# Side-chain preferences of a nanobody against a DUF4286 family protein

A phenylalanine on a β-strand of the target, a DUF4286 family protein from Flavobacteriales, presents its aromatic ring between a pair of alanines and an arginine. A neighbouring strand, an acidic loop and part of a helical region complete the site.

Target sequence: MILYNVTINIDDEVHDEWLSWMKEVHIPDVMNTGYFVENKICKILAESEGGVSYSIQYLCKSMDELENYQKEHAPRLQKEHTDKYAGRFAAFRTLLEVVHKQDK

Starting nanobody sequence: QVQLQESGGGLVQPGGSLRLSCAASGFTSSRFTDYWVRQAPEKGLEWVSTIEGSGGYIYYKDSVKGRFTVSRDNAKNTLYLQMNSLKPEDAAQYYCARFDFGSTTRRYRGQGTQVTVSS

This is the structural model for those sequences.
Amino acid sequence: MILYNVTINIDDEVHDEWLSWMKEVHIPDVMNTGYFVENKICKILAESEGGVSYSIQYLCKSMDELENYQKEHAPRLQKEHTDKYAGRFAAFRTLLEVVHKQDK
Amino acid sequence: QVQLQESGGGLVQPGGSLRLSCAASGFTSSRFTDYWVRQAPEKGLEWVSTIEGSGGYIYYKDSVKGRFTVSRDNAKNTLYLQMNSLKPEDAAQYYCARFDFGSTTRRYRGQGTQVTVSS
């Protein structure tokens, strides 16, 4: 399985609005594409010189499905976020392969 | 010690072109995002463009789309802004900036380079 991770810092002034919009609108829009089986959004607890940082994680079954998501939906969904928050956020994307998972 | 250093500003006529450079040195993290921002006299900072450190994600302010191109040469650790079809409203002090997603997130900004657009 592939973990599509977006690390993001959002400016303090828009943080509460952004987090609500992420949970209520944007993350559901990404999940409704059908390419991801799970999402997590986690606050990064490390110190920051401004803004609030998050890891937004989308779990995908394979690289092929992630590539199809990136071709079919990612431009529209990334534009949705950028149109609303340009200049107020920084993001960095990382692709991870799940090599082990263990539940209790 | 980390440093961002801009160059390439100058005086051009409307419709002209300039290429700004931003040399990055002393950075050890590969997890970063770079920006161009600008400030005209008595105005706030205005975001212009963004390029993620991977080079795969690039965004532009709508008013500069099609005229400005941001790029990065990783071998030279240098960020570029190609500015074409310059307008008087593009005149400003231009800064490159980096958001470093290292162990402590940090923001860096250079000293800026002046772009003047006049006949």

All structures and all statements about binding here come from computation, and none from experiment. Each step mutates the parent, meaning the best design so far, and is compared with it. Residues are numbered sequentially along each chain, without an antibody numbering scheme.

## CDR1 and CDR3 along the strands and acidic loop

The first step, T33S, is predicted to be tolerated. In CDR1, the binder's T33 forms a hydrogen bond with the backbone of target A91. Serine keeps the hydroxyl but only grazes target A90 and A91, and binder Y35 loses its contacts with target F89 and A90. These interactions appear to contribute little, and the parent stays as it is.

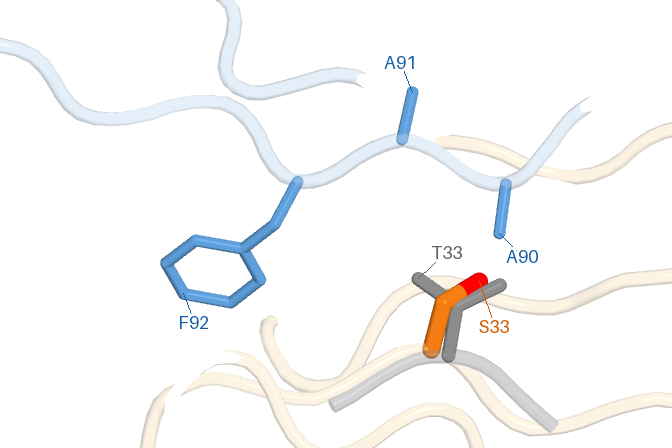
T33S beside target A90, A91 and F92, with the old side chain in gray, the new one in orange and target residues in blue. Dashes in these pictures mark polar contacts in a single prediction; the discussion ignores those that don't recur across predictions.

F101Y is predicted to impair binding. The parent's F101, in CDR3, lies across target T7, I8, A90, A91 and F92. The tyrosine variant has no reliable modelled placement, so its contacts are unknown, but a hydroxyl may be costly to bury where a plain ring fits. Phenylalanine is retained.

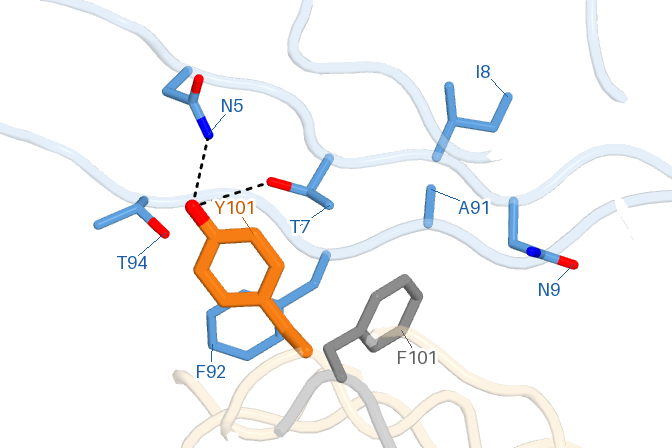
F101Y among target T7, I8, N9, A91 and F92.

The double mutation F99P/T104I is predicted to be severely damaging and is dropped. In the parent's CDR3, F99 rests against target N9 and A90, and T104 against target E47. The mutant complex is too uncertain to interpret. Proline restricts the backbone and removes its amide hydrogen, which could distort the loop, although this step alone cannot separate the two mutations.

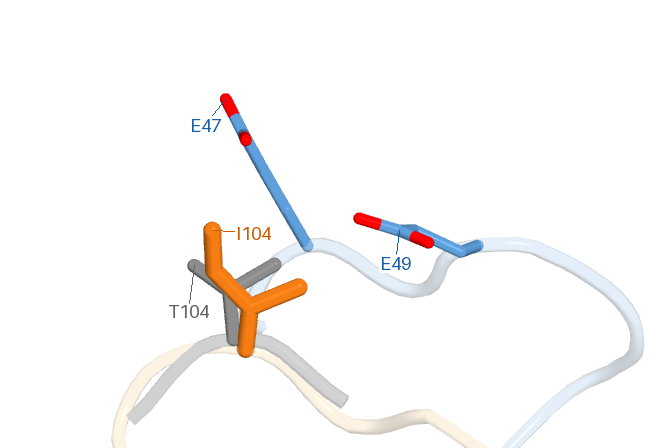
T104I with target E47 and E49.

R107K, further along CDR3, leaves predicted binding about the same. The binder's arginine makes a salt bridge to target D11, hydrogen-bonds to target N9 and, through its own backbone, to target E49, and lies against target G50. Lysine only brushes these residues, yet its positive charge may be enough for this acidic patch. With no gain, the parent keeps arginine.

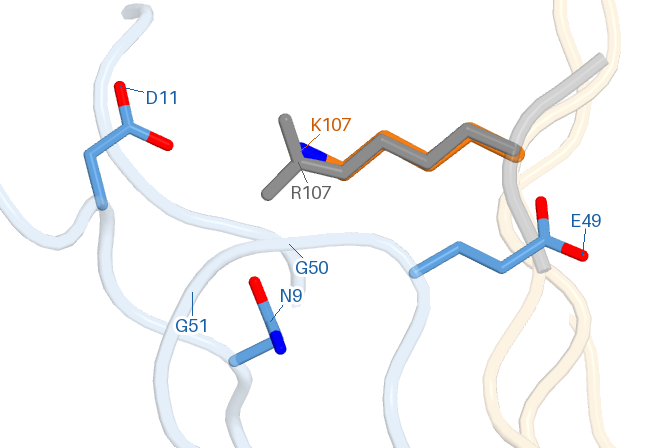
R107K near target N9, D11, E49 and G50.

On its own, T104I is predicted to be tolerated. Isoleucine is β-branched like threonine and leans on target E47 in the same way, while binder Y35 again loses its contacts. The result points to F99P as the likely source of damage in the earlier pair. The starting sequence remains the parent.

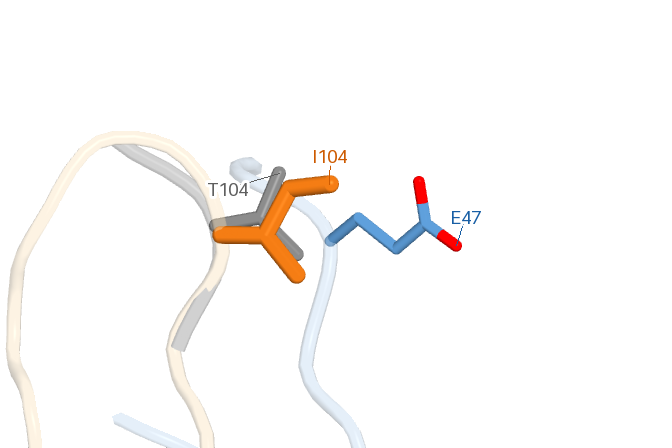
T104I next to target E47.

S54G/F99V is predicted to improve binding and becomes the new parent. Binder position 54, in CDR2, scarcely reaches target F92 as either serine or glycine. In CDR3, valine keeps the contact with target A90 but gives up target N9, against which binder F101 and T105 now settle. Binder T33 gains contact with target A90, while binder Y35 disengages and binder E52 loses its hydrogen bond to the backbone of target R93. A smaller residue at 99 may let CDR3 sit closer, but neither mutation is tested alone, so the credit belongs to the pair.

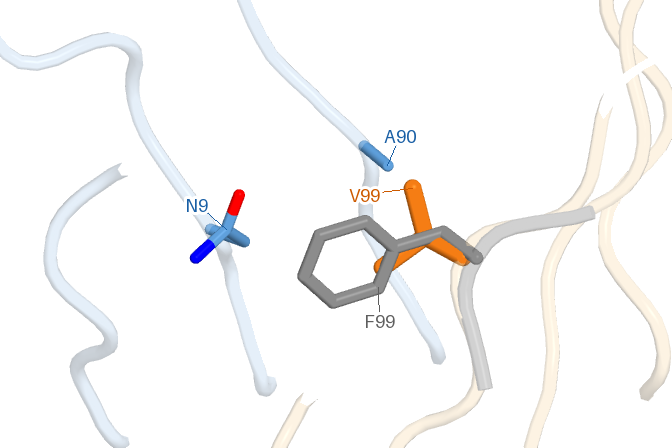
F99V with target N9 and A90.

## Charged and polar positions around the aromatic contact

For R31Y/R107K, the prediction is essentially neutral, and neither mutation is kept. In CDR1, tyrosine covers target F92 as arginine does. Lysine at binder position 107 preserves the hydrogen bond to target N9 and exchanges the salt bridge with target D11 for backbone-mediated hydrogen bonds with target E49 and G50. Binder E52 regains its bond to the backbone of target R93, while binder T33 and T105 lose their newly acquired packing. The gains and losses plausibly cancel.

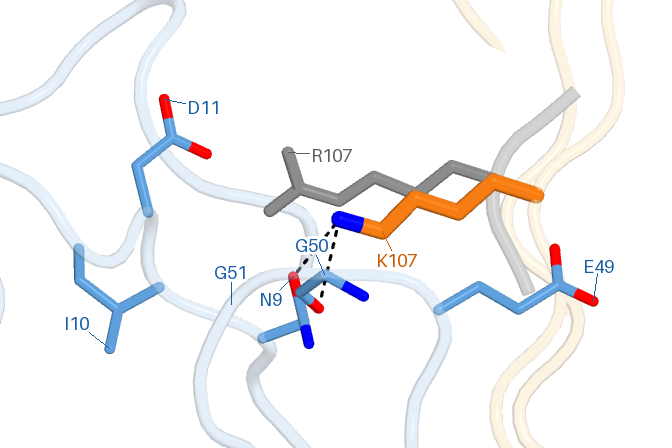
R107K alongside target N9, D11, E49 and G50.

R106N is predicted to be tolerated. The binder's R106, in CDR3, lies along target E49 and forms a salt bridge with it, whereas the shorter, neutral asparagine hardly reaches it. Elsewhere, binder Y57 loses a hydrogen bond to target Q70, and binder D62 is no longer close to the like charge of target D83. The salt bridge seems dispensable, as ion pairs exposed to water often are. The parent is unchanged.

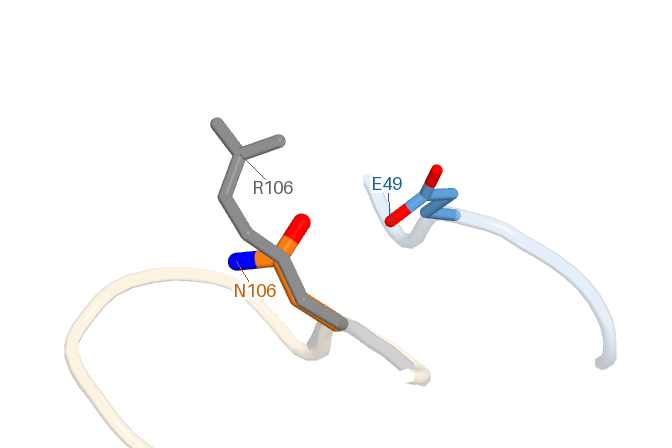
R106N beside target E49.

R107Y is predicted to be damaging and is set aside. Tyrosine keeps the hydrogen bond to target N9 and adds packing and hydrogen bonds at target E49 and G50, but lacks the salt bridge to target D11. Binder E52 also gains contacts with target F92 and R93, while binder T33 leaves target A90. The contacts alone do not explain the result, since lysine loses the same salt bridge without penalty. What may matter is a flexible, positively charged side chain near the acidic residues.

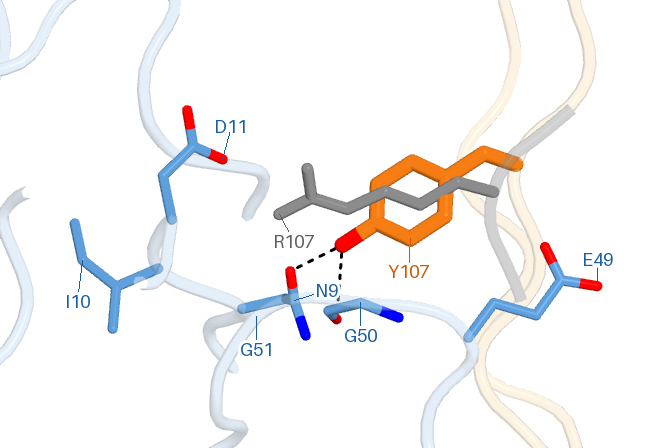
R107Y with target N9, D11, E49 and G50.

In CDR2, Y59E has little predicted effect and is not carried forward. The binder's tyrosine hydrogen-bonds to target R93, whereas glutamate touches and hydrogen-bonds to target T82 on the helix. Contacts also shift around binder T33, W47 and E52. This position apparently can trade one polar partner for another.

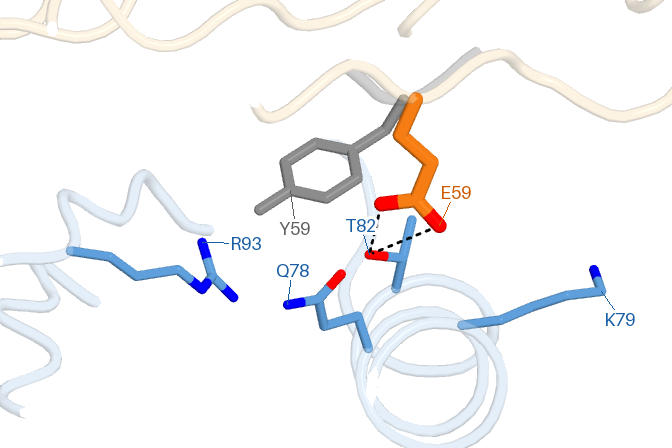
Y59E among target Q78, K79, T82 and R93.

S103N is predicted to be tolerated. At this CDR3 position, serine and asparagine both make only glancing contact with target A46, and nothing changes elsewhere. A swap between small polar residues at the margin would be expected to matter little, and the parent keeps serine.

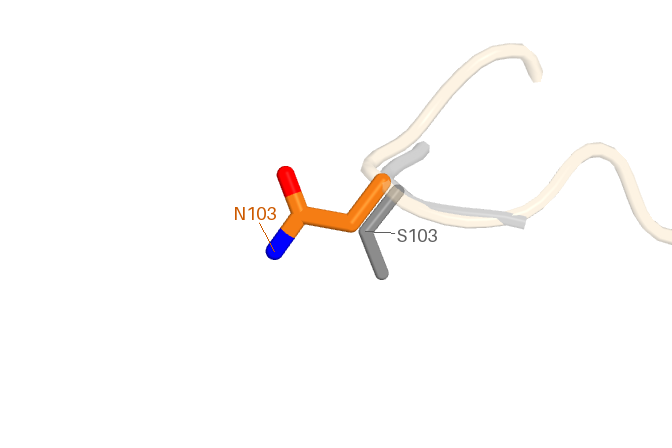
S103N, with no target residue close enough to be drawn.

## CDR3 against the β-strands

F101Y, now made in the S54G/F99V parent, is predicted to impair binding here too. The binder's phenylalanine contacts target T7, N9, A90, A91 and F92. Tyrosine stays against target T7, N9 and F92 and hydrogen-bonds to the backbone of target N9 and A90, but no longer packs against the alanines. Binder T105 loses its hydrogen bond to target S53, while binder T104 and R107 gain contacts on the acidic loop. The new bonds probably fail to repay the lost nonpolar packing and the cost of removing water from the hydroxyl. F101 stays.

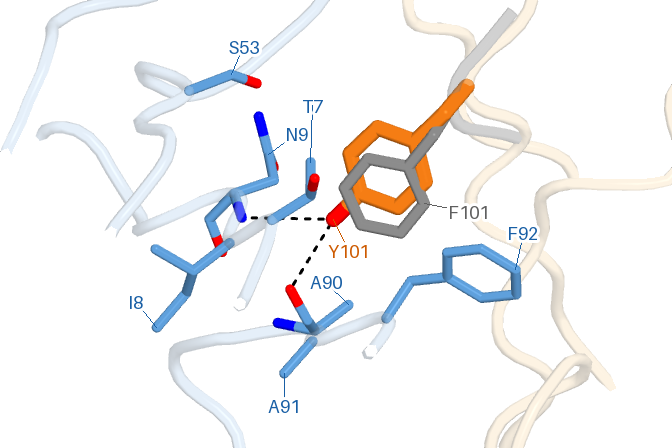
F101Y with target T7, N9, S53, A90, A91 and F92.

T105Y is predicted to be advantageous and joins the parent. The binder's threonine touches target N9 and S48, hydrogen-bonds to target S53, and pairs its backbone with that of target E49. Tyrosine instead lies against target I44, A46 and S53. Binder R31 gains a hydrogen bond to target T94, binder Y57 switches from target Q70 to Q78, binder V99 reaches target N9, and binder D62 moves clear of target D83. The likeliest explanation is that the ring covers a nonpolar patch beyond threonine's reach, though the other shifts may contribute.

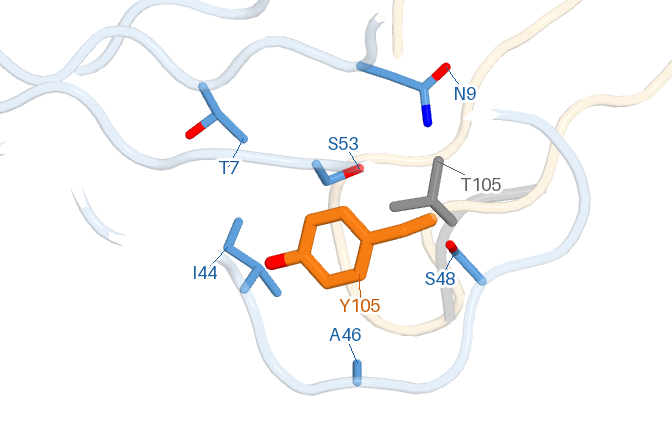
T105Y among target N9, I44, A46, S48 and S53.

G55S/F101R is predicted to impair binding severely and is discarded. In the parent, G55 of CDR2 has no persistent contact with the target, while F101 spans target T7 to N9 and A90 to F92. The variant cannot be placed on the target with confidence. A charged side chain in place of that ring is a plausible cause, given the response to tyrosine, but the effect of G55S is not separated from it.

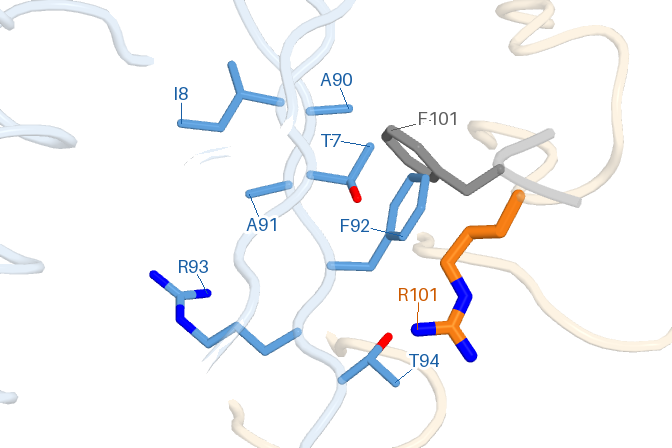
F101R near target T7, I8, A90, A91 and F92.

The next step, V99L, is predicted to be damaging. Leucine meets target N9 and A90 just as valine does. Binder Y59 gains a hydrogen bond to target R93 and binder R107 loses contact with target G50, which offers no clear explanation. Compact, β-branched valine may support CDR3 better than a longer side chain, a reading consistent with the earlier replacement of phenylalanine. Valine is kept.

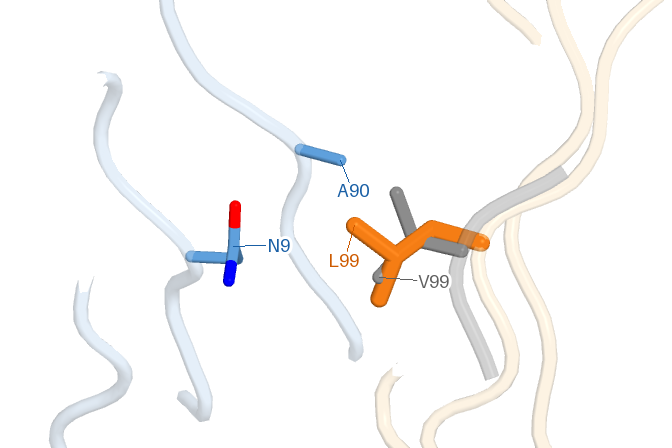
V99L beside target N9 and A90.

## CDR2 beside target R93

G55L is predicted to improve binding and is adopted. Where glycine makes no lasting contact, leucine lies against target R93 and L95, and its backbone hydrogen-bonds to that of target R93. Binder W47 gains contact with target T82, and binder D62 forms a salt bridge with target K79 while again approaching target D83. Binder R31 and Y57 lose their hydrogen bonds to target T94 and Q78, respectively, and binder T33 its packing against target A90. The benefit probably comes from extending the interface along the strand with both nonpolar contact and backbone pairing.

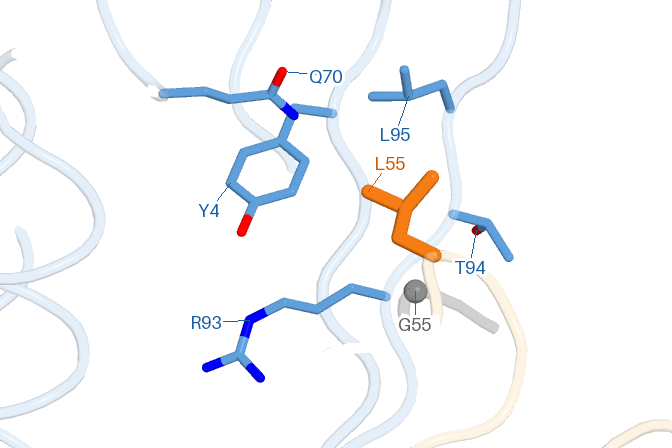
G55L with target Y4, Q70, R93, T94 and L95.

## The whole interface

The best design of the series carries S54G/G55L/F99V/T105Y. It is predicted to bind far better than the starting nanobody, and its interface is modelled with confidence.

Final nanobody sequence: QVQLQESGGGLVQPGGSLRLSCAASGFTSSRFTDYWVRQAPEKGLEWVSTIEGGLGYIYYKDSVKGRFTVSRDNAKNTLYLQMNSLKPEDAAQYYCARVDFGSTYRRYRGQGTQVTVSS

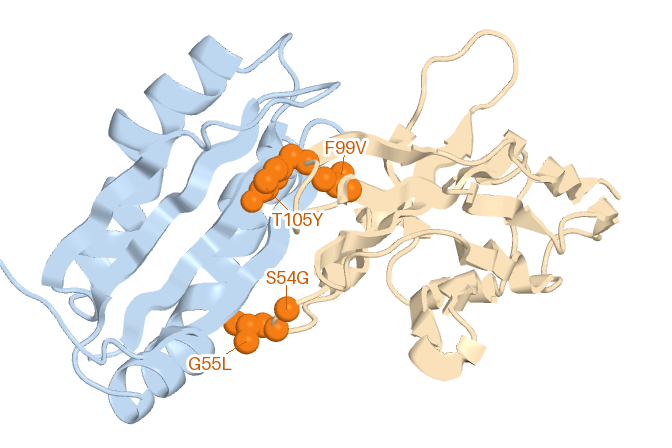
The whole final complex, with the target in pale blue, the binder in pale orange and the side chains that differ from the start as orange spheres.

The predictions favor a binder that covers the target's strands with well-fitted nonpolar and aromatic side chains. Binder position 101 carries the centre and prefers phenylalanine, set between target T7 to N9 and A90 to F92. Tyrosine at binder position 105 extends the contact to target I44 and A46, and leucine at 55 extends it to target R93 and L95. Valine at binder position 99, introduced together with glycine at 54, suits the space beside target A90. Binder position 107 favors a positive charge near target D11 and E49, from either arginine or lysine.

Binder positions 31, 33, 59, 103, 104 and 106 accept the substitutions tried, without predicted gain. The changes to avoid are tyrosine at 101 or 107 and leucine at 99, and probably also proline at 99 and arginine at 101, both tested only in pairs. On this surface, added hydrogen bonds do not appear to compensate for disturbing the central phenylalanine or removing the positive charge beside target D11.